Scientist: The target is a bacterial stress responsive protein: MLKHIVMWKFAPEAEGKTREENLDYVIGELKKLPAQIPQIRSMQIGKDVLGSEMSYDCGLIVEFDSLEDMRIYKDHPLHVAVSQYVKKVRTDRATVDFYD

The starting antibody Fv is: VH: QVQLQESGPGLVKPSETLSLTCTVSGGSSPDDVQSYGWIRQPPGKGLEWIGSIYDIGIALYNPSLKSRVTISVDTSKNQFSLKMNSMTAADTAVYYCARLDTVLTEGPGGIGREYKYYWGQGTLVTVSS VL: QSALTQPPSVSGAPGQRVAISCTGSSAIIGSGQWVHWYQQLPRTAPKLLIYGNSNRASGVPDRFSGSQSGTSASLVITGLQPEDEADYFCQSTDTVTFARVFGTGTKVTVL

The predicted pose of the binder on its target:
């Protein structure tokens, strides 16, 4: 199973919304994708609860059967629409992809 | 019970714009809606997907039709619509509206999905002078 | 244009087994796409029969089954009944264009 892990930091304000509003919006939109993109085998997403100096604002874990399935997900127009919005509101992104 | 009904003209002149509306009635949970779509079937031929519109306002279209098709939704009226420009005789077909609902379930190896697909009865659109 | 190819027709006597194939390129079938099947009775709208390769929609008899392997999907009807005479379409999603693609259609004739 391929694991796709992403973390973001969001701007204090962007796109006419506060950080918290943007987190709620992005998390809500990402949660719709499993119904629409069958290559998604599992999705976990949530806000950071610790708030430490090293903490990001939210994290995403998505599982796929293969790199091909992950590419289909990334290229999917519905994912692209969410990703384009995230680019307008995020200040930082970290990612790792691995098989387990 | 979810019901869909197409409405619009049955006759369109060449080069004119087709405008169809689908009215959705029955059912109480829009949270399961994945998309609203339009499909057509020329007489004696197979099914052709025209396009679908999703929650966030994103529409996907058949690449061969994309330049002349617009799909929109009016959630306040429980309606969605098709606009197709520059109609020709080749566009004569039965036009169906459809609603796809997806309920996420727990399945072997992760997310399971249950599909429900609701179709209208179809409306014949003839393109003729 | 991407295509999902089905035999134009198949036939069988009541009680027999018929199978309908649905084949295409890996961009349309066989790369994690889900294949759905629709039944269309004469002069009616299509009805969802099988979703997600092998799951029967609500109210569909268990004599209908679906499977998918490689770049091919199959709909099988066992115990063929006169009311099964209809057109059958598969449907998948192109993973390059993300267009929904219907198969060419198969007429099932009950002899």

Colleague: All structures and outcomes here are computed, not measured.

Scientist: Numbering each chain sequentially, with target residues unprefixed, take Q to T at position H:34 and I to W at H:58. H:Q34 touches Q36, and H:I58 touches L78 and A81. Do these swaps improve or spoil binding?

Colleague: They're predicted to spoil it badly. No reliable pose emerges. Tryptophan may be too bulky there, but either swap could be responsible.

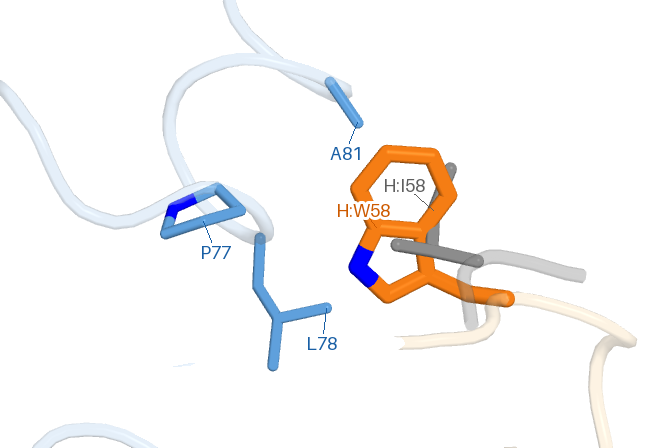
I to W at H:58, overlaid on the parent's pose near P77, L78 and A81, with the old side chain gray, the new orange and target residues blue. The close-ups each come from a single predicted structure, whose polar contacts are dashed; only those that persist from model to model count as bonds in the text.

Scientist: In which direction do T to S at H:102 and G to R at L:32 push binding? H:T102 contacts A35, and L:G32's backbone hydrogen-bonds to Q39.

Colleague: Upward, in the prediction, so this becomes the parent. Arginine keeps that bond and adds a hydrogen bond to P38's backbone and a salt bridge with D65, which probably outweigh lying against positive R41. H:Y115 and L:Q33 also gain hydrogen bonds, while H:S102 only grazes A35 and H:L104 loses its packing.

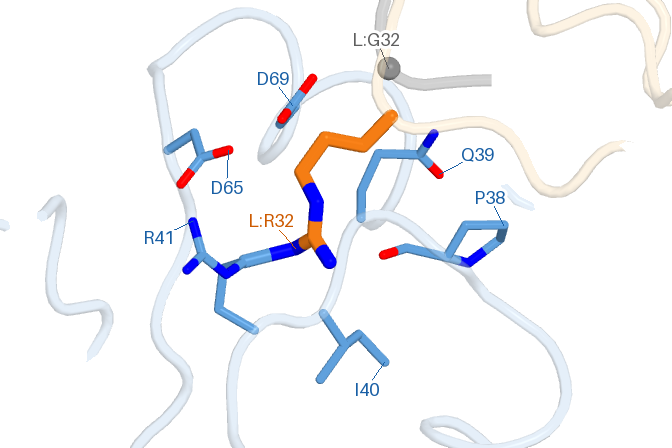
G to R at L:32, with P38, Q39, R41 and D65.

Scientist: H:D55 forms a salt bridge with K32, and H:I58 now rests on A81. Does D to I at H:55 with I to M at H:58 weaken or strengthen the association?

Colleague: Neither, as modelled, so the parent stays. The bridge goes and methionine meets P77. Perhaps the bridge matters little, or the effects cancel.

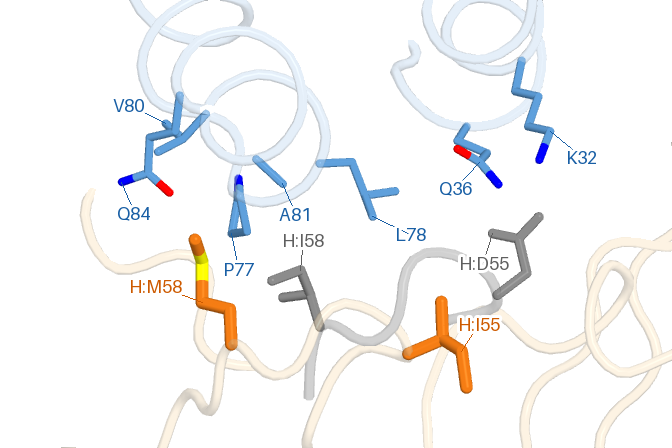
D to I at H:55 and I to M at H:58, with K32, P77 and A81.

Scientist: Is R to K at L:32 with F to M at L:98 bad news? The arginine bridges to D65, and L:F98 nestles against I72, D75, H76 and P77.

Colleague: Yes, predicted binding suffers greatly, with no dependable pose. Lysine lacks arginine's branched hydrogen-bonding tip and methionine lacks the flat ring; either loss might matter.

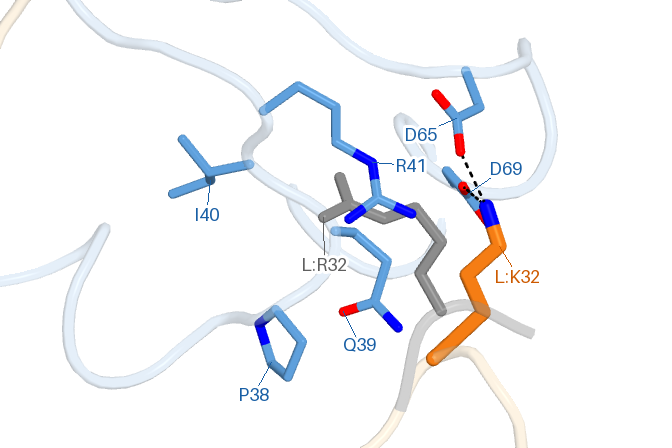
R to K at L:32, with P38, Q39 and D65.

Scientist: Would S to N at L:31 and T to Y at L:95 make the binder better? L:S31 brushes Q39, D69 and I72, and L:T95 sits against I72.

Colleague: Probably not; it looks far worse and can't be placed reliably. Tyrosine may crowd the helix around I72, though its effect isn't isolated.

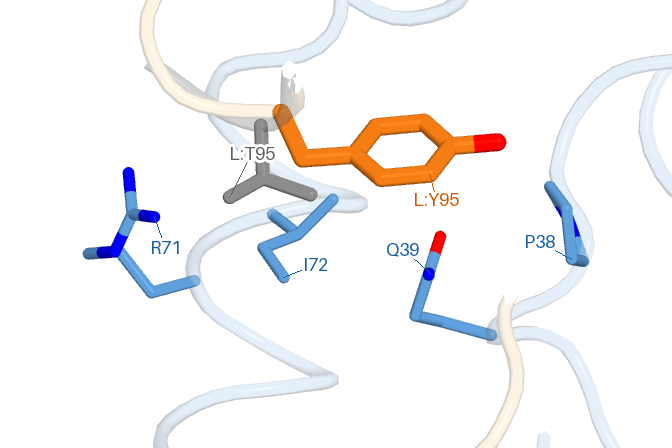
T to Y at L:95, with R71 and I72.

Scientist: H:Y54 leans on L78, and L:F98 on the patch around H76. Do Y to E at H:54 and F to Y at L:98 improve or spoil binding?

Colleague: They spoil predicted binding severely, leaving the pose uncertain. A charge beside leucine or a buried hydroxyl could each be costly.

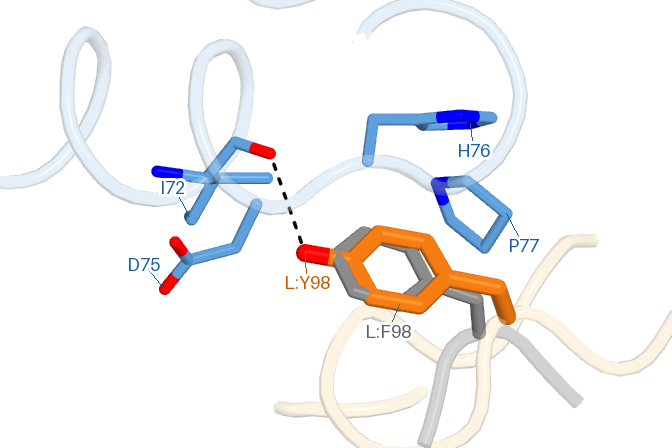
F to Y at L:98, with I72, D75, H76 and P77.

Scientist: Which way do I to V at H:58 and E to N at H:114 push binding? H:I58 touches A81, while H:E114 has no lasting contact.

Colleague: Upward, as computed, and both carry forward. Valine settles on L78, H:N114 stays unengaged, and H:Q34 loses a hydrogen bond to A35's backbone. The smaller side chain may fit better, or removing a charge may help indirectly.

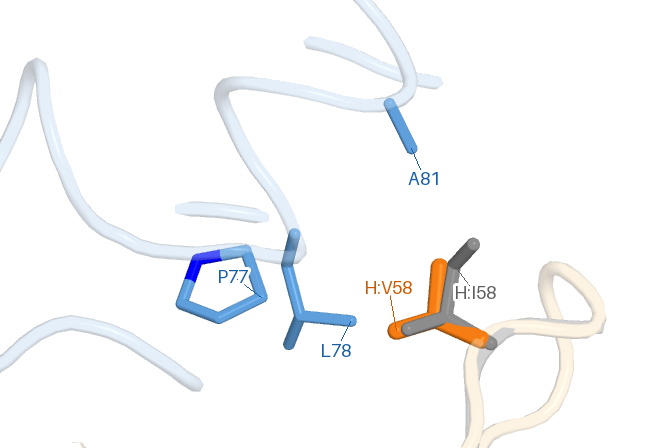
I to V at H:58, with P77, L78 and A81.

Scientist: H:Y115 hydrogen-bonds to A35's backbone, while L:T95 touches I72 and bonds to R71 through its own backbone. Do Y to N at H:115 and T to V at L:95 weaken or strengthen the association?

Colleague: They're predicted to weaken it. Valine still touches I72 and H:I56 picks up V82, but both hydrogen bonds disappear, which likely explains the drop.

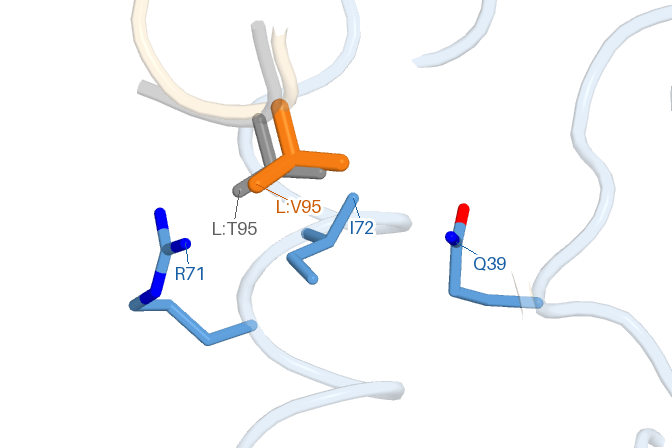
T to V at L:95, with R71 and I72.

Scientist: Is D to N at H:55 with R to Q at L:32 bad news? The old residues pair with K32 and D65, respectively.

Colleague: Yes, modelled binding suffers. Asparagine only skims K32, while glutamine keeps the backbone bond to Q39 and touches D69. Both salt bridges go, but since losing H:D55 is tolerated in another variant, arginine seems the costlier loss.

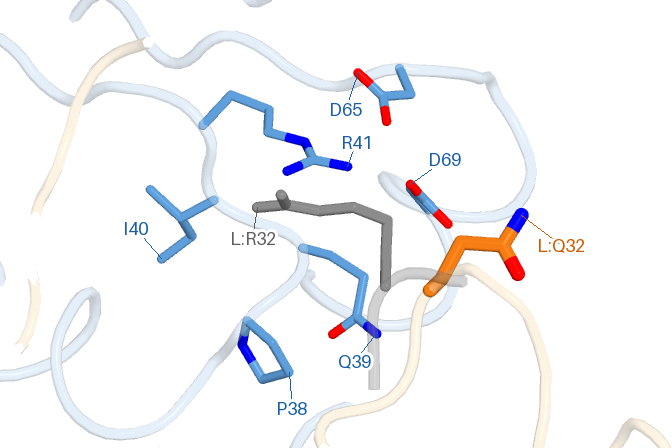
R to Q at L:32, with Q39, D65 and D69.

Scientist: Would Q to L at H:34 and R back to G at L:32 help? H:Q34 touches Q36, and L:R32 spans P38, Q39, R41 and D65.

Colleague: Probably not; it looks much worse. Leucine retains Q36, but glycine hardly reaches P38 or Q39, and L:Q33 loses its Q39 bond, although L:S31 gains one. That suggests arginine anchors this loop.

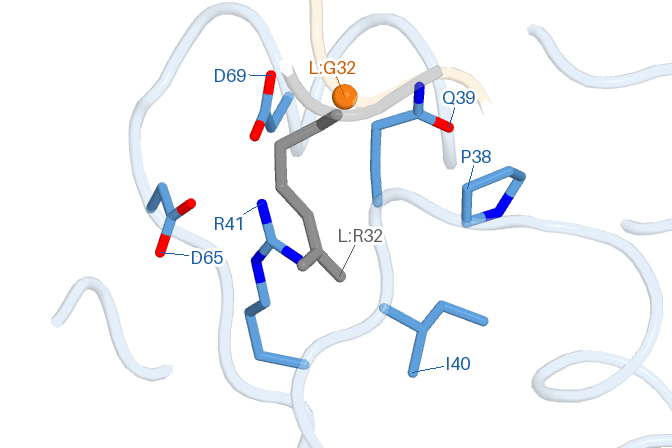
R to G at L:32, with P38, Q39 and D65.

Scientist: Do R to T at L:32 and T to E at L:95 improve or spoil binding? The old contacts include D65 for arginine, and R71 and I72 for threonine.

Colleague: They're expected to spoil it badly, and no convincing pose appears. Threonine is probably too short to reach D65, and glutamate may sit poorly against nonpolar I72.

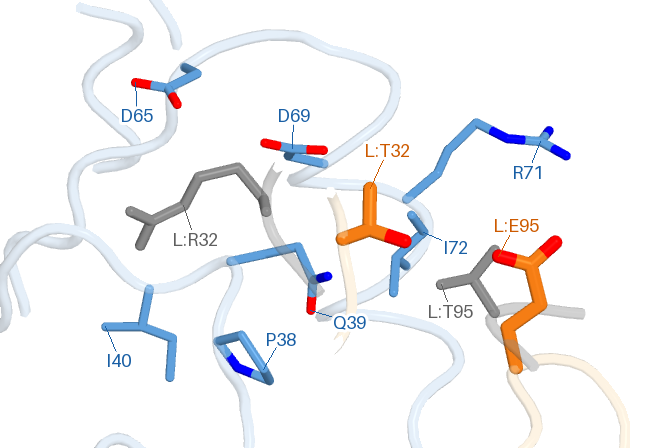
R to T at L:32 and T to E at L:95, with D65, R71 and I72.

Scientist: Where do Y to N at H:54 and T to D at L:95 push binding? The old side chains cover L78 and I72, respectively.

Colleague: Steeply downward in the prediction, without a trustworthy pose. Both replacements plausibly make poor partners for hydrophobic residues.

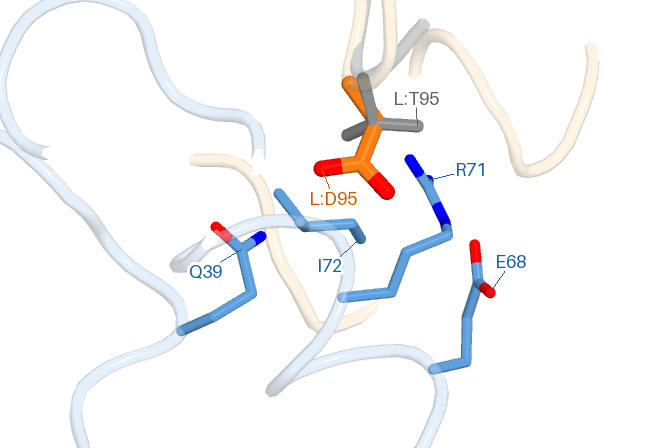
T to D at L:95, overlaid on the parent's pose near E68, R71 and I72.

Scientist: H:Y54 contacts L78, and L:Q33 hydrogen-bonds to Q39. Do Y to K at H:54 and Q to Y at L:33 weaken or strengthen the association?

Colleague: They weaken it greatly, as modelled, and the pose is unresolved. Losing the ring at L78 or adding bulk near Q39 could be why.

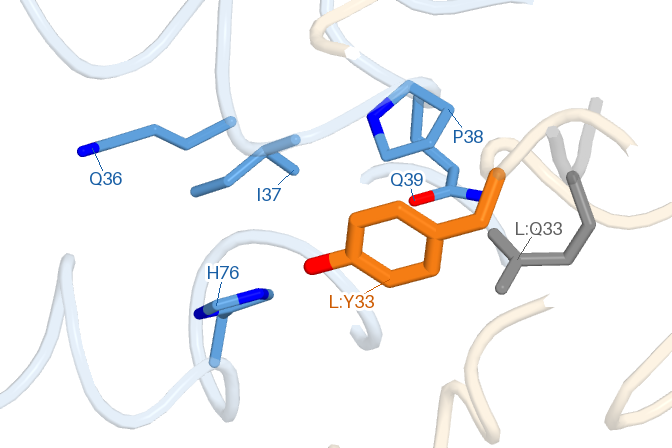
Q to Y at L:33, overlaid on the parent's pose near P38 and Q39.

Scientist: Is I to N at H:56 with Q to N at L:33 bad news? H:I56 lies against E29 and A81, and L:Q33 bonds to Q39.

Colleague: Yes, predicted binding falls. H:N56 merely brushes E29, L78 and A81. L:N33 still bonds to Q39, but L:R32's backbone no longer does. Looser packing and that lost bond may both contribute.

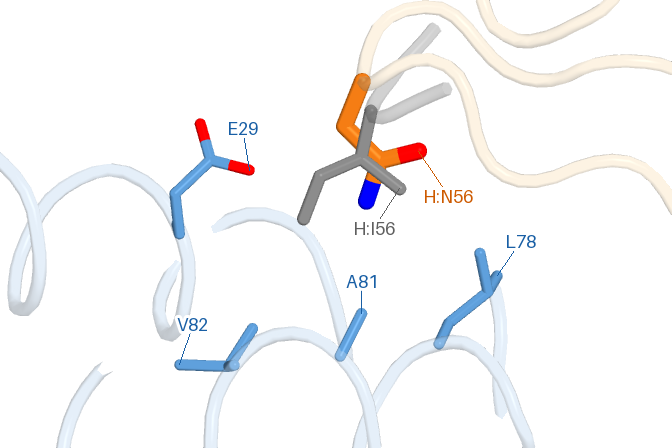
I to N at H:56, with E29, L78 and A81.

Scientist: Would V back to I at H:58 and R to K at H:113 make it better? H:V58 touches L78, and H:R113 touches A35.

Colleague: Probably not; it looks unchanged, so the parent stays. Isoleucine returns to A81 and lysine makes no stable contact. Both positions seem to tolerate conservative swaps, which cautions against crediting valine alone for the earlier gain.

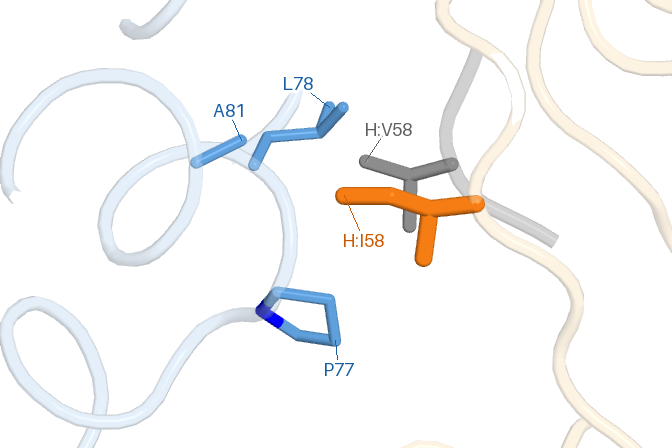
V to I at H:58, with P77, L78 and A81.

Scientist: Do Y to N at H:54 and Y to D at H:115 improve or spoil binding? These tyrosines meet L78 and A35's backbone, respectively.

Colleague: They spoil computed binding badly, with no credible pose. The shorter side chains probably can't reach those partners.

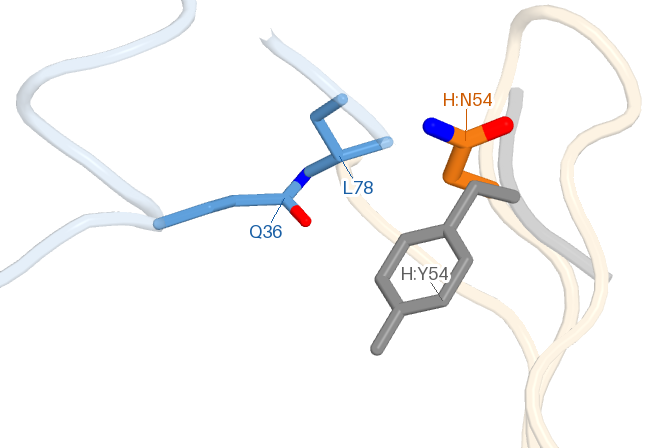
Y to N at H:54, with Q36 and L78.

Scientist: In which direction do S to N at H:29 and G to P at H:110 push binding? Neither old residue touches the target consistently.

Colleague: Upward, by prediction, and both are kept. Neither new residue makes a steady contact either. Elsewhere, H:V33 gains K32 and Q36, and H:S102 hydrogen-bonds to Q36, while H:Q34 leaves Q36, H:I56 leaves E29 and H:D55 loses its salt bridge. The contacts don't clearly explain the gain; proline might stiffen CDR-H3.

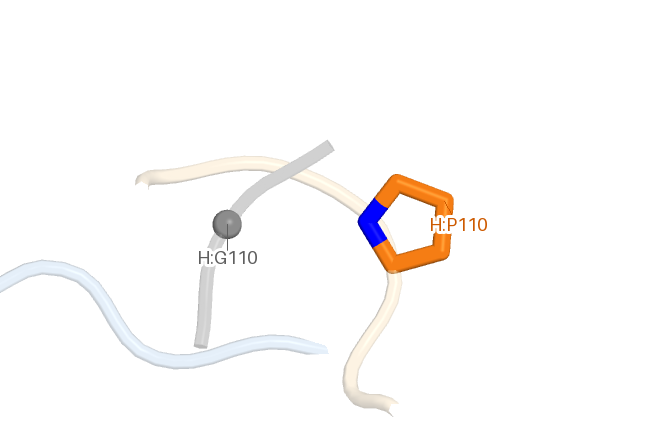
G to P at H:110, with the old binder overlaid on the new pose and no target residue close enough to draw.

Scientist: Which design is best overall?

Colleague: That variant, predicted to be far better than the start, with a confidently modelled interface. It carries H:N29, H:V58, H:S102, H:P110, H:N114 and L:R32: VH: QVQLQESGPGLVKPSETLSLTCTVSGGSNPDDVQSYGWIRQPPGKGLEWIGSIYDIGVALYNPSLKSRVTISVDTSKNQFSLKMNSMTAADTAVYYCARLDSVLTEGPGPIGRNYKYYWGQGTLVTVSS VL: QSALTQPPSVSGAPGQRVAISCTGSSAIIGSRQWVHWYQQLPRTAPKLLIYGNSNRASGVPDRFSGSQSGTSASLVITGLQPEDEADYFCQSTDTVTFARVFGTGTKVTVL

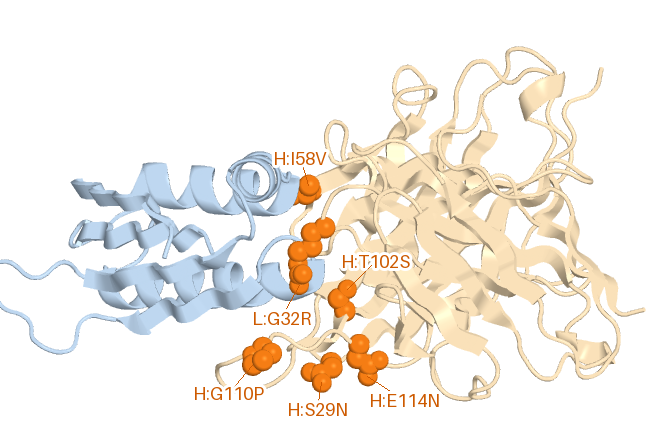
The final complex, with the target pale blue, the binder pale orange and changed side chains as orange spheres.

Scientist: So what does this target want from a binder?

Colleague: Along P34 to R41, the predictions favor long side chains that donate hydrogen bonds, often to backbone: L:R32 to P38, L:Q33 to Q39 and H:Y115 to A35. L:R32 has the strongest support, although its D65 bridge is absent from the final model. H:R113 bonds to the P34 and I40 backbones, though lysine appears tolerable earlier.

From I72 to L78, they favor snug, largely nonpolar packing: aromatic H:Y54 and L:F98, aliphatic H:I56, valine or isoleucine at H:58, and small, neutral L:T95.

They argue against replacing L:R32, shortening the contacting tyrosines, putting charge at H:54 or L:95, or adding large rings at H:58 or L:95. Because the swaps come in pairs, each single-position preference remains an inference.